A nanobody against a cyanobacterial cyclic nucleotide-binding protein

A glutamate projects from a helix of the target, a cyclic nucleotide-binding domain-containing protein from Cyanobacteriota, and one loop of a 117-residue nanobody curls around it. All structures and outcomes here are computed, and none has been confirmed by experiment.

Target sequence: MLEPAETVKIFQKQPTIKKFSSGQTIFTDGEVGDCMYGILSGEVELYVDGKVVETIHAGDVFGMGALVVPEQTRASTAIAKTDSELAILDRRGFLFAVQETPMFALLVMRSYSERLRTLKRSI

Starting nanobody: QVQLQESGGGLVQAGGSLRLSCKASGITFSSAAMTWYRQAPGKERELVALIGVLGFTATVDSVKGRFTISRDNVQNTVYLEMNNLKPEDTAVYYCNAQEWLRIREYWGQGTQVTVSS

Predicted starting complex, target first:
Amino acid sequence: MLEPAETVKIFQKQPTIKKFSSGQTIFTDGEVGDCMYGILSGEVELYVDGKVVETIHAGDVFGMGALVVPEQTRASTAIAKTDSELAILDRRGFLFAVQETPMFALLVMRSYSERLRTLKRSI
Amino acid sequence: QVQLQESGGGLVQAGGSLRLSCKASGITFSSAAMTWYRQAPGKERELVALIGVLGFTATVDSVKGRFTISRDNVQNTVYLEMNNLKPEDTAVYYCNAQEWLRIREYWGQGTQVTVSS
């Protein structure tokens, strides 16, 4: 199945693959966000209050929260856990990907559902 | 029962052209995103082209300008027009359907394309 990160790459307006070194910050909690990310290689950790709350793996996506909430703010700090290559997709590209490949939206929702289930079990 | 049936493969000289077809049955074709993949011997299967439900098309850089994906929602068929073929295009080409209503993907059995020098 076409992984969410590959769909992000396919729908980029300009092909933009950014490389992040291990430990490098991708975005910070509270910032205004205007894009989402697909992990083509590597791993990303999401931090809240200095604690790792999620680890996101290659093939998956993160950062959509800022595209769908009215505040457009990041709810976590994203840091590359390992050297990572990320595809970047703005809000218009995200909405277009949802329209043209509705499976993408379902796979993003599946990813969030599984991550939420994992967090619920850790409480 | 879902079936994807590819056709149109064969042997062609470098610089030549082929048109692949993939006829779908058992899905709501007009709501499926369609993709062509290829697999060369000893290589991983790779995406070649995608056509979305509203007609957006994308091709990978290695075939950009040479391959064109299209769809016919009346005939439930997706096409791959392949022009200026090169020996490195030699592979089995697979049709793939993403049917969001069932949250599933489907694969055809593939069609061989061989490009001779």
């Amino acid at each position: 199945m076409l992984e969410p990160a590959e769909t992000v790459k396919i729908f980029q307006k300009q092909p933009t693959i950014k490389k992040f070194s291990s430990g490098q910050t991708i975005f910070t909690d509270g910032e205004v966000g205007d894009c989402m990310y697909g992990i083509l290689s590597g791993e990303v950790e999401l931090y809240v209050d200095g604690k790792v709350v999620e680890t996101i793996h290659a093939g998956d996506v993160f950062g959509m929260g800022a595209l769908v909430v009215p505040e457009q703010t990041r709810a976590s700090t994203a840091i590359a856990k390992t050297d990572s290559e990320l595809a970047i997709l703005d809000r218009r590209g995200f909405l277009f990907a949802v329209q043209e490949t509705p499976m993408f939206a379902l796979l993003v929702m599946r990813s969030y559902s599984e991550r939420l289930r994992t967090l619920k079990r850790s409480i | 029962q879902v079936q994807l049936q590819e056709s149109g493969g064969g042997l062609v000289q470098a610089g030549g052209s082929l048109r692949l077809s993939c006829k779908a049955s058992g899905i709501t074709f007009s709501s499926a995103a369609m993709t062509w993949y290829r697999q060369a011997p000893g290589k991983e299967r790779e995406l070649v082209a995608l056509i979305g439900v509203l007609g957006f098309t994308a091709t990978v850089d290695s075939v950009k300008g040479r391959f064109t994906i299209s769809r016919d929602n009346v005939q439930n068929t997706v096409y791959l027009e392949m022009n200026n073929l090169k020996p490195e295009d030699t592979a089995v080409y697979y049709c793939n359907a993403q049917e969001w209503l069932r949250i599933r993907e489907y694969w055809g059995q593939g069609t061989q394309v061989t490009v001779s020098s």

Numbering runs sequentially along each chain and follows no antibody scheme. That glutamate is the target's Glu100, and it forms hydrogen bonds with the backbone of binder residues 53 to 56 in CDR2. Nearby, the binder's Phe56 meets target Phe11 and Phe96, while its Ala33 and Leu50 rest on target Thr101. From CDR3, Trp100 covers target Pro102 and Met103, Ile103 touches target Leu106, and Glu105 reaches target Met1. This design is the first lead.

1. Does the glycine 55 to histidine variant bind better or worse than the current lead? Neither; predicted binding is about the same, so the lead stays. Position 55 bonds to target Glu100 through its backbone, which histidine can do just as glycine does.

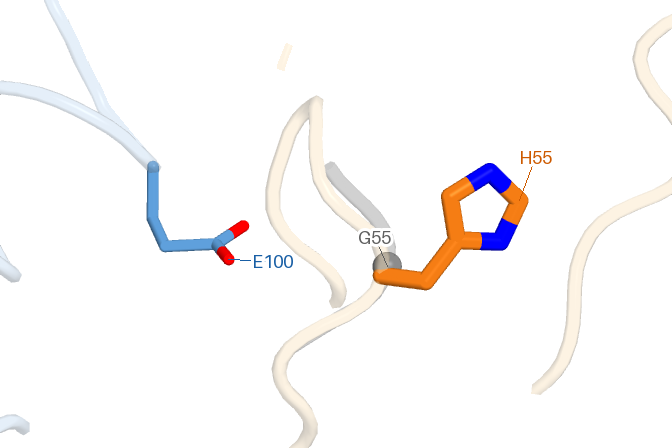
Glycine 55 to histidine beside target Glu100, with the old side chain gray, the new one orange and the target residue blue. Each close-up shows one of several predicted models, with close polar atoms joined by dashes; a bond that most other predictions lack is treated as absent in the text.

2. Is the version with leucine 54 to valine and glycine 55 to aspartate a better binder than the current lead? No, the two are predicted to be on par, and neither replacement is kept. Both positions retain their backbone bonds to target Glu100. Val54 adds contact with target Gln99, and the binder's Phe56 reaches target Ile10. Asp55, however, brings a negative charge close to the glutamate, which may offset the extra packing.

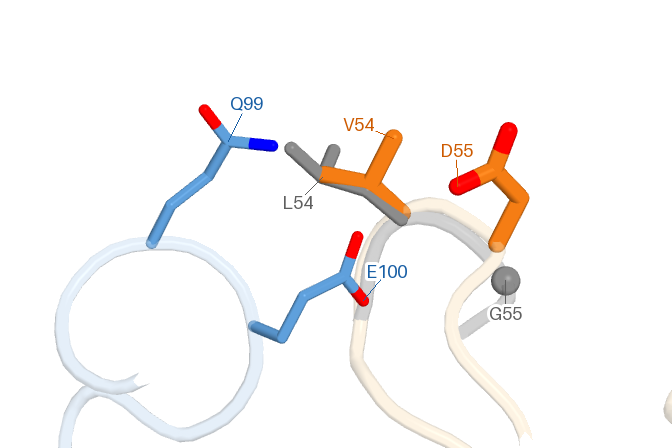
Leucine 54 to valine and glycine 55 to aspartate, with target Gln99 and Glu100.

3. What is the net effect of leucine 50 to glycine together with tryptophan 100 to arginine? A large loss in predicted binding, and the pair is dropped. In the lead, Leu50 lies against target Thr101 and Trp100 against target Pro102 and Met103. The variant cannot be placed reliably, so its contacts are unknown. Lost packing or a charge beside a nonpolar patch could be responsible, but neither replacement can be singled out.

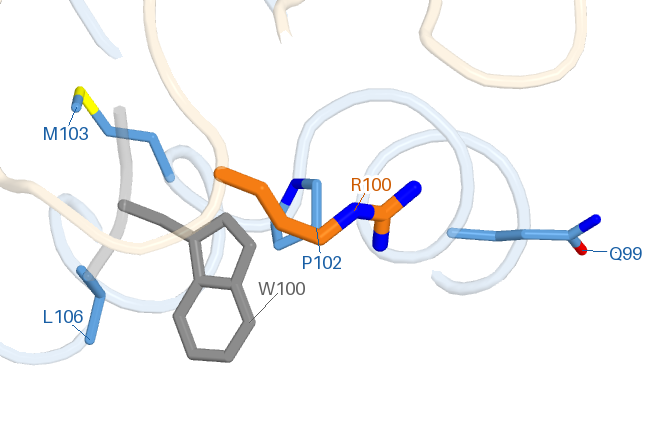
Tryptophan 100 to arginine, with target Gln99, Pro102, Met103 and Leu106.

4. Does glycine 55 to leucine turn this into a better or a worse binder? Neither; it stays comparable in the prediction, and glycine remains. Leu55 makes the same backbone bond to target Glu100, and its hydrophobic side chain finds no new partner.

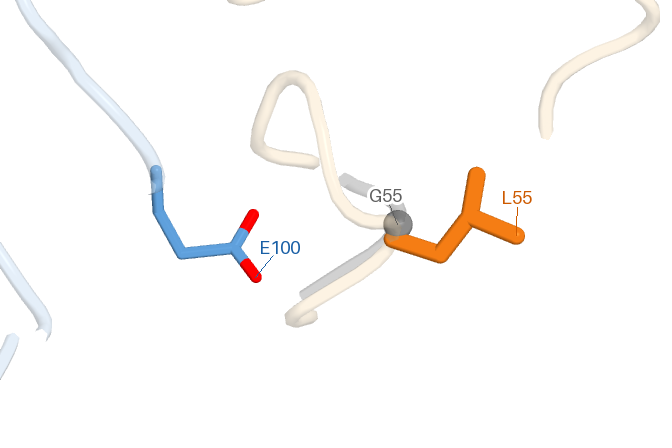
Glycine 55 to leucine beside target Glu100.

5. With valine 53 to aspartate and glycine 55 to arginine, does the nanobody bind better or worse? Far worse; predicted binding drops sharply, and the lead is unchanged. Both original residues bond to target Glu100 through the backbone, and Val53 also nestles against that glutamate and target Pro102. No dependable bound arrangement emerges for the variant. Since position 55 has accepted other side chains, repulsion between Asp53 and the glutamate is the likelier cause, though it is not tested alone.

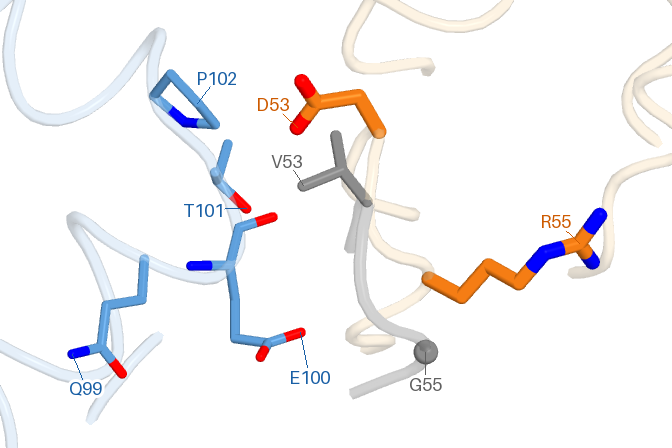
Valine 53 to aspartate and glycine 55 to arginine, with target Gln99, Glu100, Thr101 and Pro102.

6. Is the variant with glycine 52 to histidine and tryptophan 100 to isoleucine a better binder than the current lead? No, it is predicted to be a much poorer one and is set aside. In the lead, Gly52 only grazes target Glu100, while Trp100 covers target Pro102 and Met103. The variant's position on the target is uncertain. Histidine may crowd CDR2, isoleucine may fit its patch badly, or both.

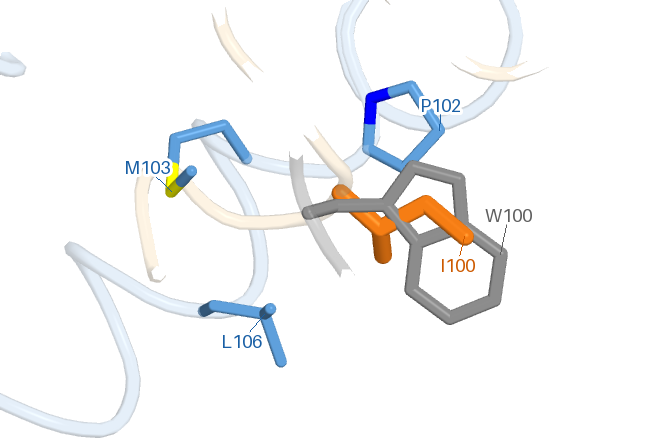
Tryptophan 100 to isoleucine, laid onto the earlier design's pose, with target Pro102, Met103 and Leu106.

7. What is the net effect of glycine 52 to lysine alone? A large net loss in modelled binding, so glycine stays. A faint contact with target Glu100 gives way to a complex too uncertain to interpret. Glycine's value probably lies in its small size or its backbone freedom, right beside the stretch that holds the glutamate.

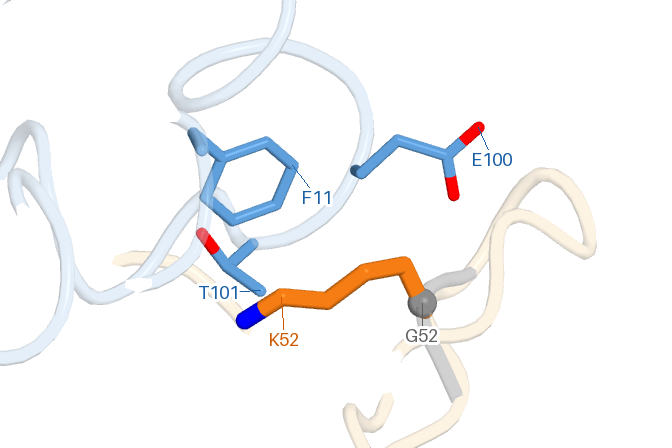
Glycine 52 to lysine, laid onto the earlier design's pose, with target Phe11, Glu100 and Thr101.

8. Does glutamate 105 to leucine make a better or a worse binder? Neither; computed binding stays comparable, and the replacement is not kept. Leucine still touches target Met1 but cannot make glutamate's hydrogen bond to that residue's backbone. The binder's Tyr37 gains a bond to the backbone of target Leu2, which may compensate.

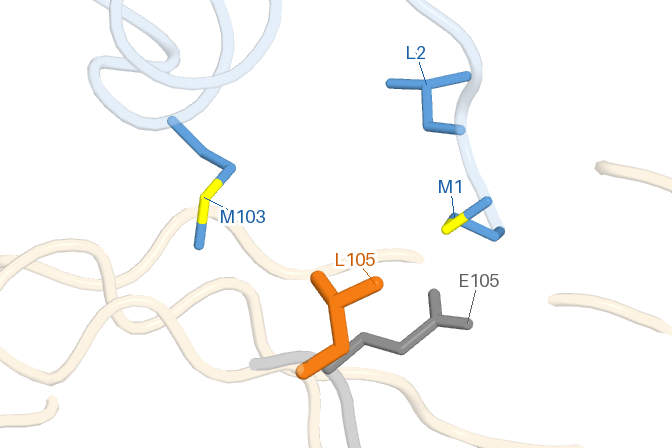
Glutamate 105 to leucine, with target Met1, Leu2 and Met103.

9. Does the variant with alanine 33 to valine and leucine 54 to tyrosine bind better or worse? Neither; it is predicted to bind about the same, and the lead stands. Val33, in CDR1, rests on target Thr101 as alanine does. Tyr54 keeps its hold on target Glu100 and adds target Gln99. Elsewhere the binder's Phe56 gains target Ile10 while its Leu50 loses target Thr101, so the packing seems merely redistributed.

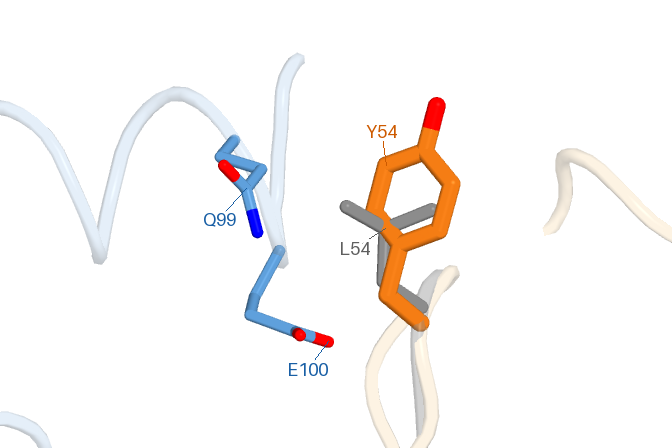
Leucine 54 to tyrosine, with target Gln99 and Glu100.

10. Is the phenylalanine 56 to leucine version a better binder than the current lead? No, they are on par in the prediction, and phenylalanine stays. Leucine meets the same target residues, Phe11, Phe96 and Glu100, and preserves the backbone bond. This aromatic patch apparently accepts a hydrophobic partner without a ring.

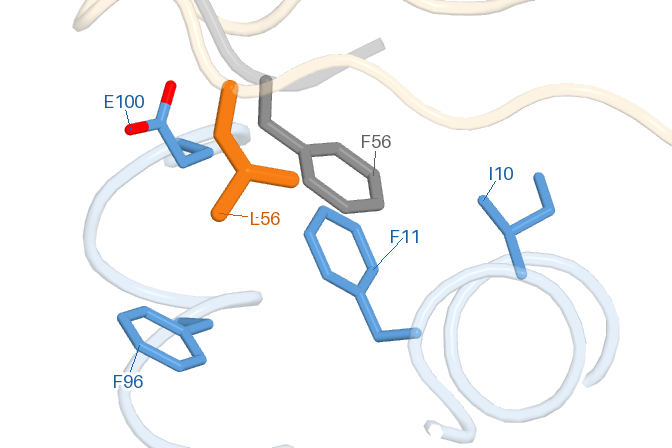
Phenylalanine 56 to leucine, with target Ile10, Phe11, Phe96 and Glu100.

11. What is the net effect of changing glycine 52 to arginine? A large loss in predicted binding, and the variant is discarded. Glycine just brushes target Glu100, and with arginine there is no trustworthy placement of the binder. Histidine, lysine and arginine all add bulk here, so crowding or distortion of the loop would fit all three variants.

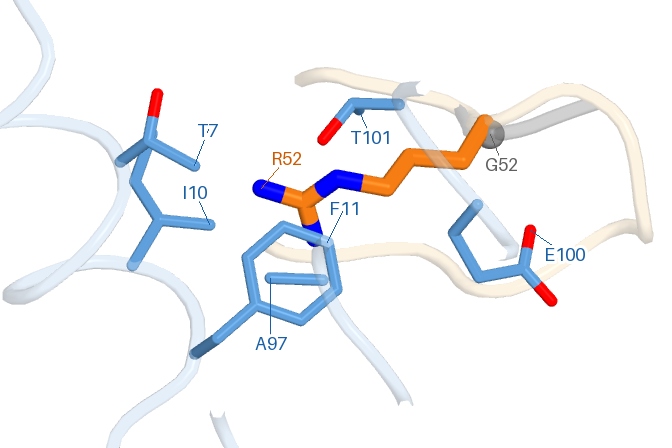
Glycine 52 to arginine, laid onto the earlier design's pose, with target Thr7, Ile10, Phe11, Ala97, Glu100 and Thr101.

12. Do leucine 50 to tyrosine and phenylalanine 56 to glycine make a better or a worse binder? A worse binder, by prediction, so neither is kept. Gly56 retains the backbone bond but gives up the packing against target Phe11, Phe96 and Glu100. Tyr50 takes over those partners and trades leucine's packing on target Thr101 for hydrogen bonds to that threonine and the glutamate's backbone. The binder's Gln98 also gains target Leu2. These additions seem not to replace a side chain at 56, although tyrosine could carry its own cost.

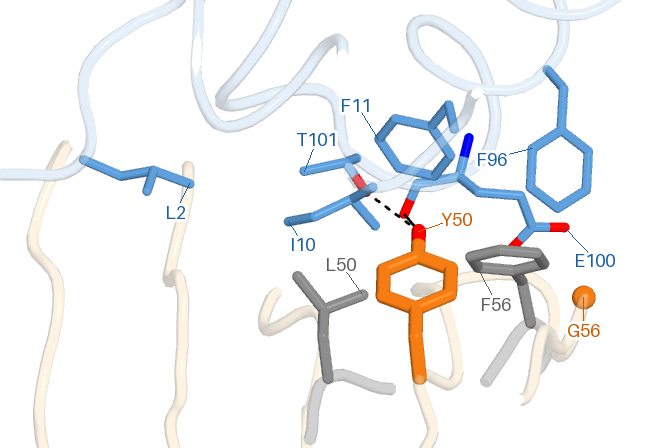
Leucine 50 to tyrosine and phenylalanine 56 to glycine, with target Leu2, Ile10, Phe11, Phe96, Glu100 and Thr101.

13. Does the phenylalanine 56 to histidine variant bind better or worse than the current lead? Neither; expected binding is about the same, and the lead holds. The smaller, more polar ring keeps target Phe96 and Glu100 but loses target Phe11. Its neighbours may make up the difference, as binder Leu50, Leu54 and Ala58 pick up target Phe11, Gln99 and Ile10, respectively.

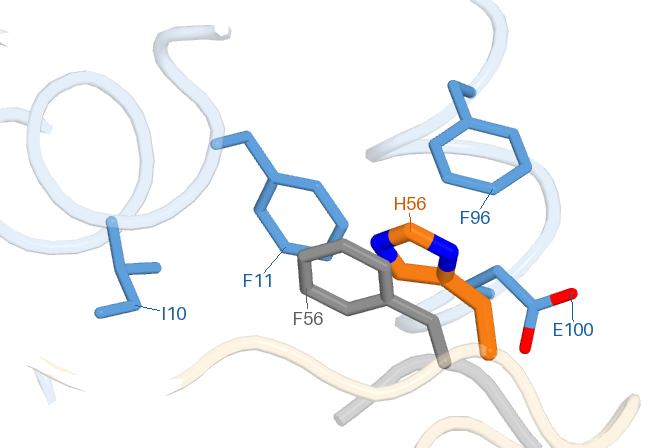
Phenylalanine 56 to histidine, with target Ile10, Phe11, Phe96 and Glu100.

14. Is the valine 53 to isoleucine version a better binder than the current lead? Yes, it is predicted to be the better binder, and it becomes the lead. Ile53 makes the same backbone bonds to target Glu100 and lies against the same glutamate and target Pro102, so the contacts do not explain the gain. Its extra carbon may simply fill the space more snugly.

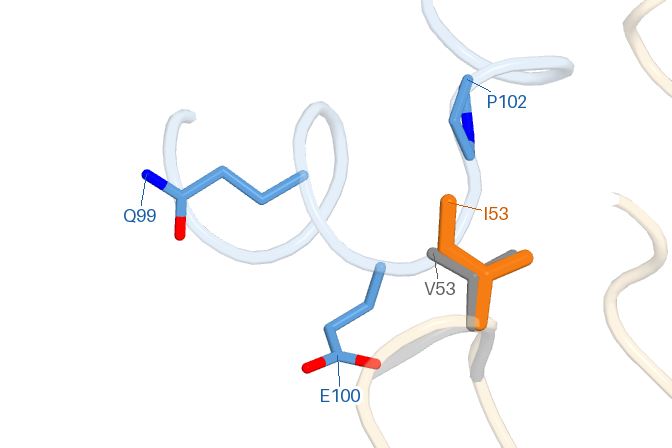
Valine 53 to isoleucine, with target Gln99, Glu100 and Pro102.

15. What is the net effect of leucine 54 to arginine together with glutamine 98 to glutamate? A net gain in predicted binding, and both join Ile53 in the lead. Arg54 keeps leucine's contacts with target Glu100 and adds target Gln99. In CDR3, Glu98 still touches target Met103 and gains a hydrogen bond to the backbone of target Leu2, while the binder's Ile53 loses a backbone bond to the side chain of target Glu100. The new bond may help, as may a positive charge near the target's glutamate, though no salt bridge appears. The credit cannot be divided between the two.

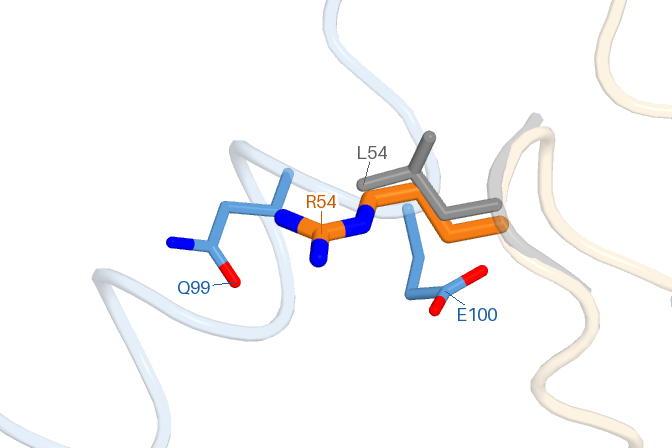
Leucine 54 to arginine, with target Gln99 and Glu100.

16. Does tryptophan 100 to alanine turn the current lead into a better or a worse binder? A better binder, as modelled, and alanine is carried forward. Ala100 keeps target Pro102 but lets go of target Met103, and the binder's Ile103 also loses its packing on that methionine. Meanwhile Ile53 recovers its backbone bond to target Glu100. Removing a bulky ring from CDR3 may let CDR2 settle more favorably.

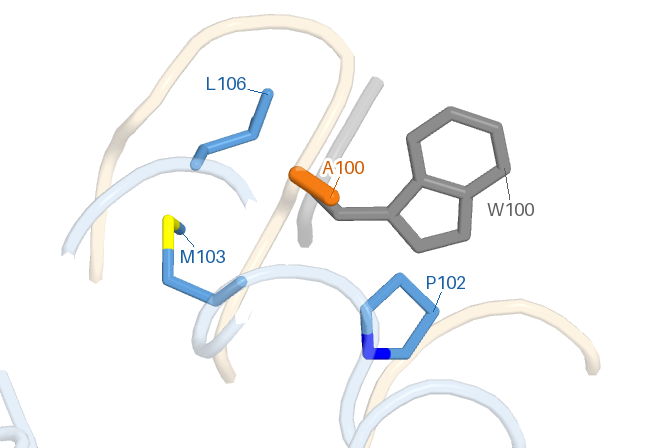
Tryptophan 100 to alanine, with target Pro102, Met103 and Leu106.

17. Does the isoleucine 103 to leucine variant bind better or worse? Neither; predicted binding is about the same, and isoleucine stays. Ile103 only skims target Met1, Met103, Leu106 and Arg110, whereas leucine sits against Leu106. Closer packing at this spot seems to count for little.

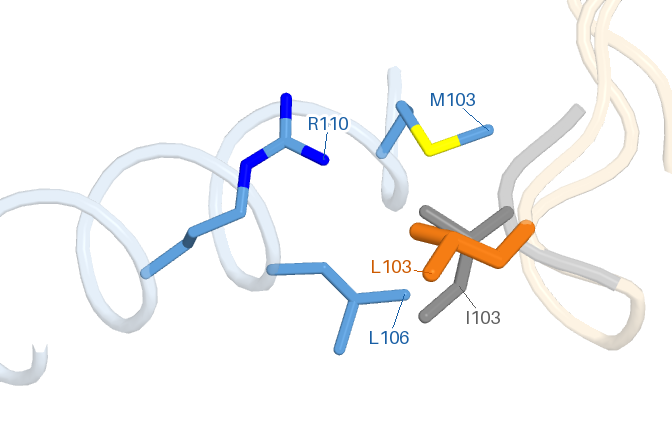
Isoleucine 103 to leucine, with target Met103, Leu106 and Arg110.

18. Is glycine 55 to histidine an improvement when its neighbours are Ile53 and Arg54? No, the variant and the current lead are predicted to be on par, and glycine remains. As in the starting design, either residue offers target Glu100 the same backbone bond.

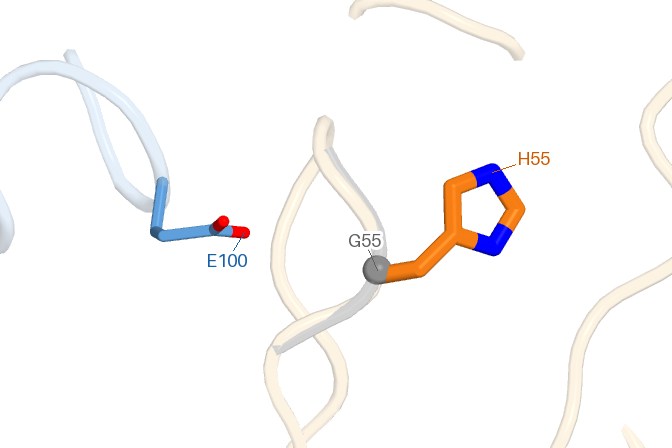
Glycine 55 to histidine beside target Glu100.

The best design overall is variant 16, which carries valine 53 to isoleucine, leucine 54 to arginine, glutamine 98 to glutamate and tryptophan 100 to alanine. It is predicted to bind far better than the starting nanobody, and its interface is modelled with confidence.

Final sequence: QVQLQESGGGLVQAGGSLRLSCKASGITFSSAAMTWYRQAPGKERELVALIGIRGFTATVDSVKGRFTISRDNVQNTVYLEMNNLKPEDTAVYYCNAEEALRIREYWGQGTQVTVSS

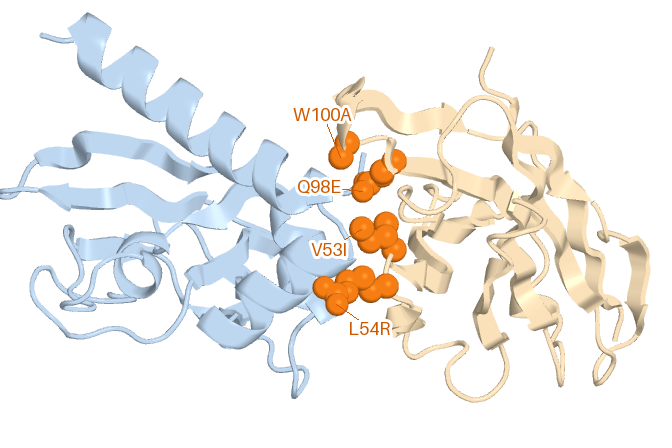
The whole final complex, with the target pale blue, the binder pale orange and the side chains that differ from the start as orange spheres.

What does this target want from a binder? The predictions favor a CDR2 whose backbone, from 53 to 56, cradles target Glu100. Isoleucine is preferred to valine at 53, against target Pro102. Position 56 appears to need a side chain that reaches target Phe96, and phenylalanine, leucine and histidine all serve. Positions 54 and 55 tolerate variety, with Arg54 favored in combination with Glu98, which bonds to the backbone of target Leu2. A small alanine is favored over tryptophan at binder position 100, while Ala33 and Leu50 remain against target Thr101. Leucine at binder position 103 or 105 makes little difference.

The clearest thing to avoid is a bulky replacement for the binder's Gly52. The predictions also disfavor variants with aspartate at 53, glycine at 50 or 56, or arginine or isoleucine at 100, though each of these appears only alongside a second replacement. On the whole, they seem to reward a good fit around the target's glutamate more than added contacts elsewhere.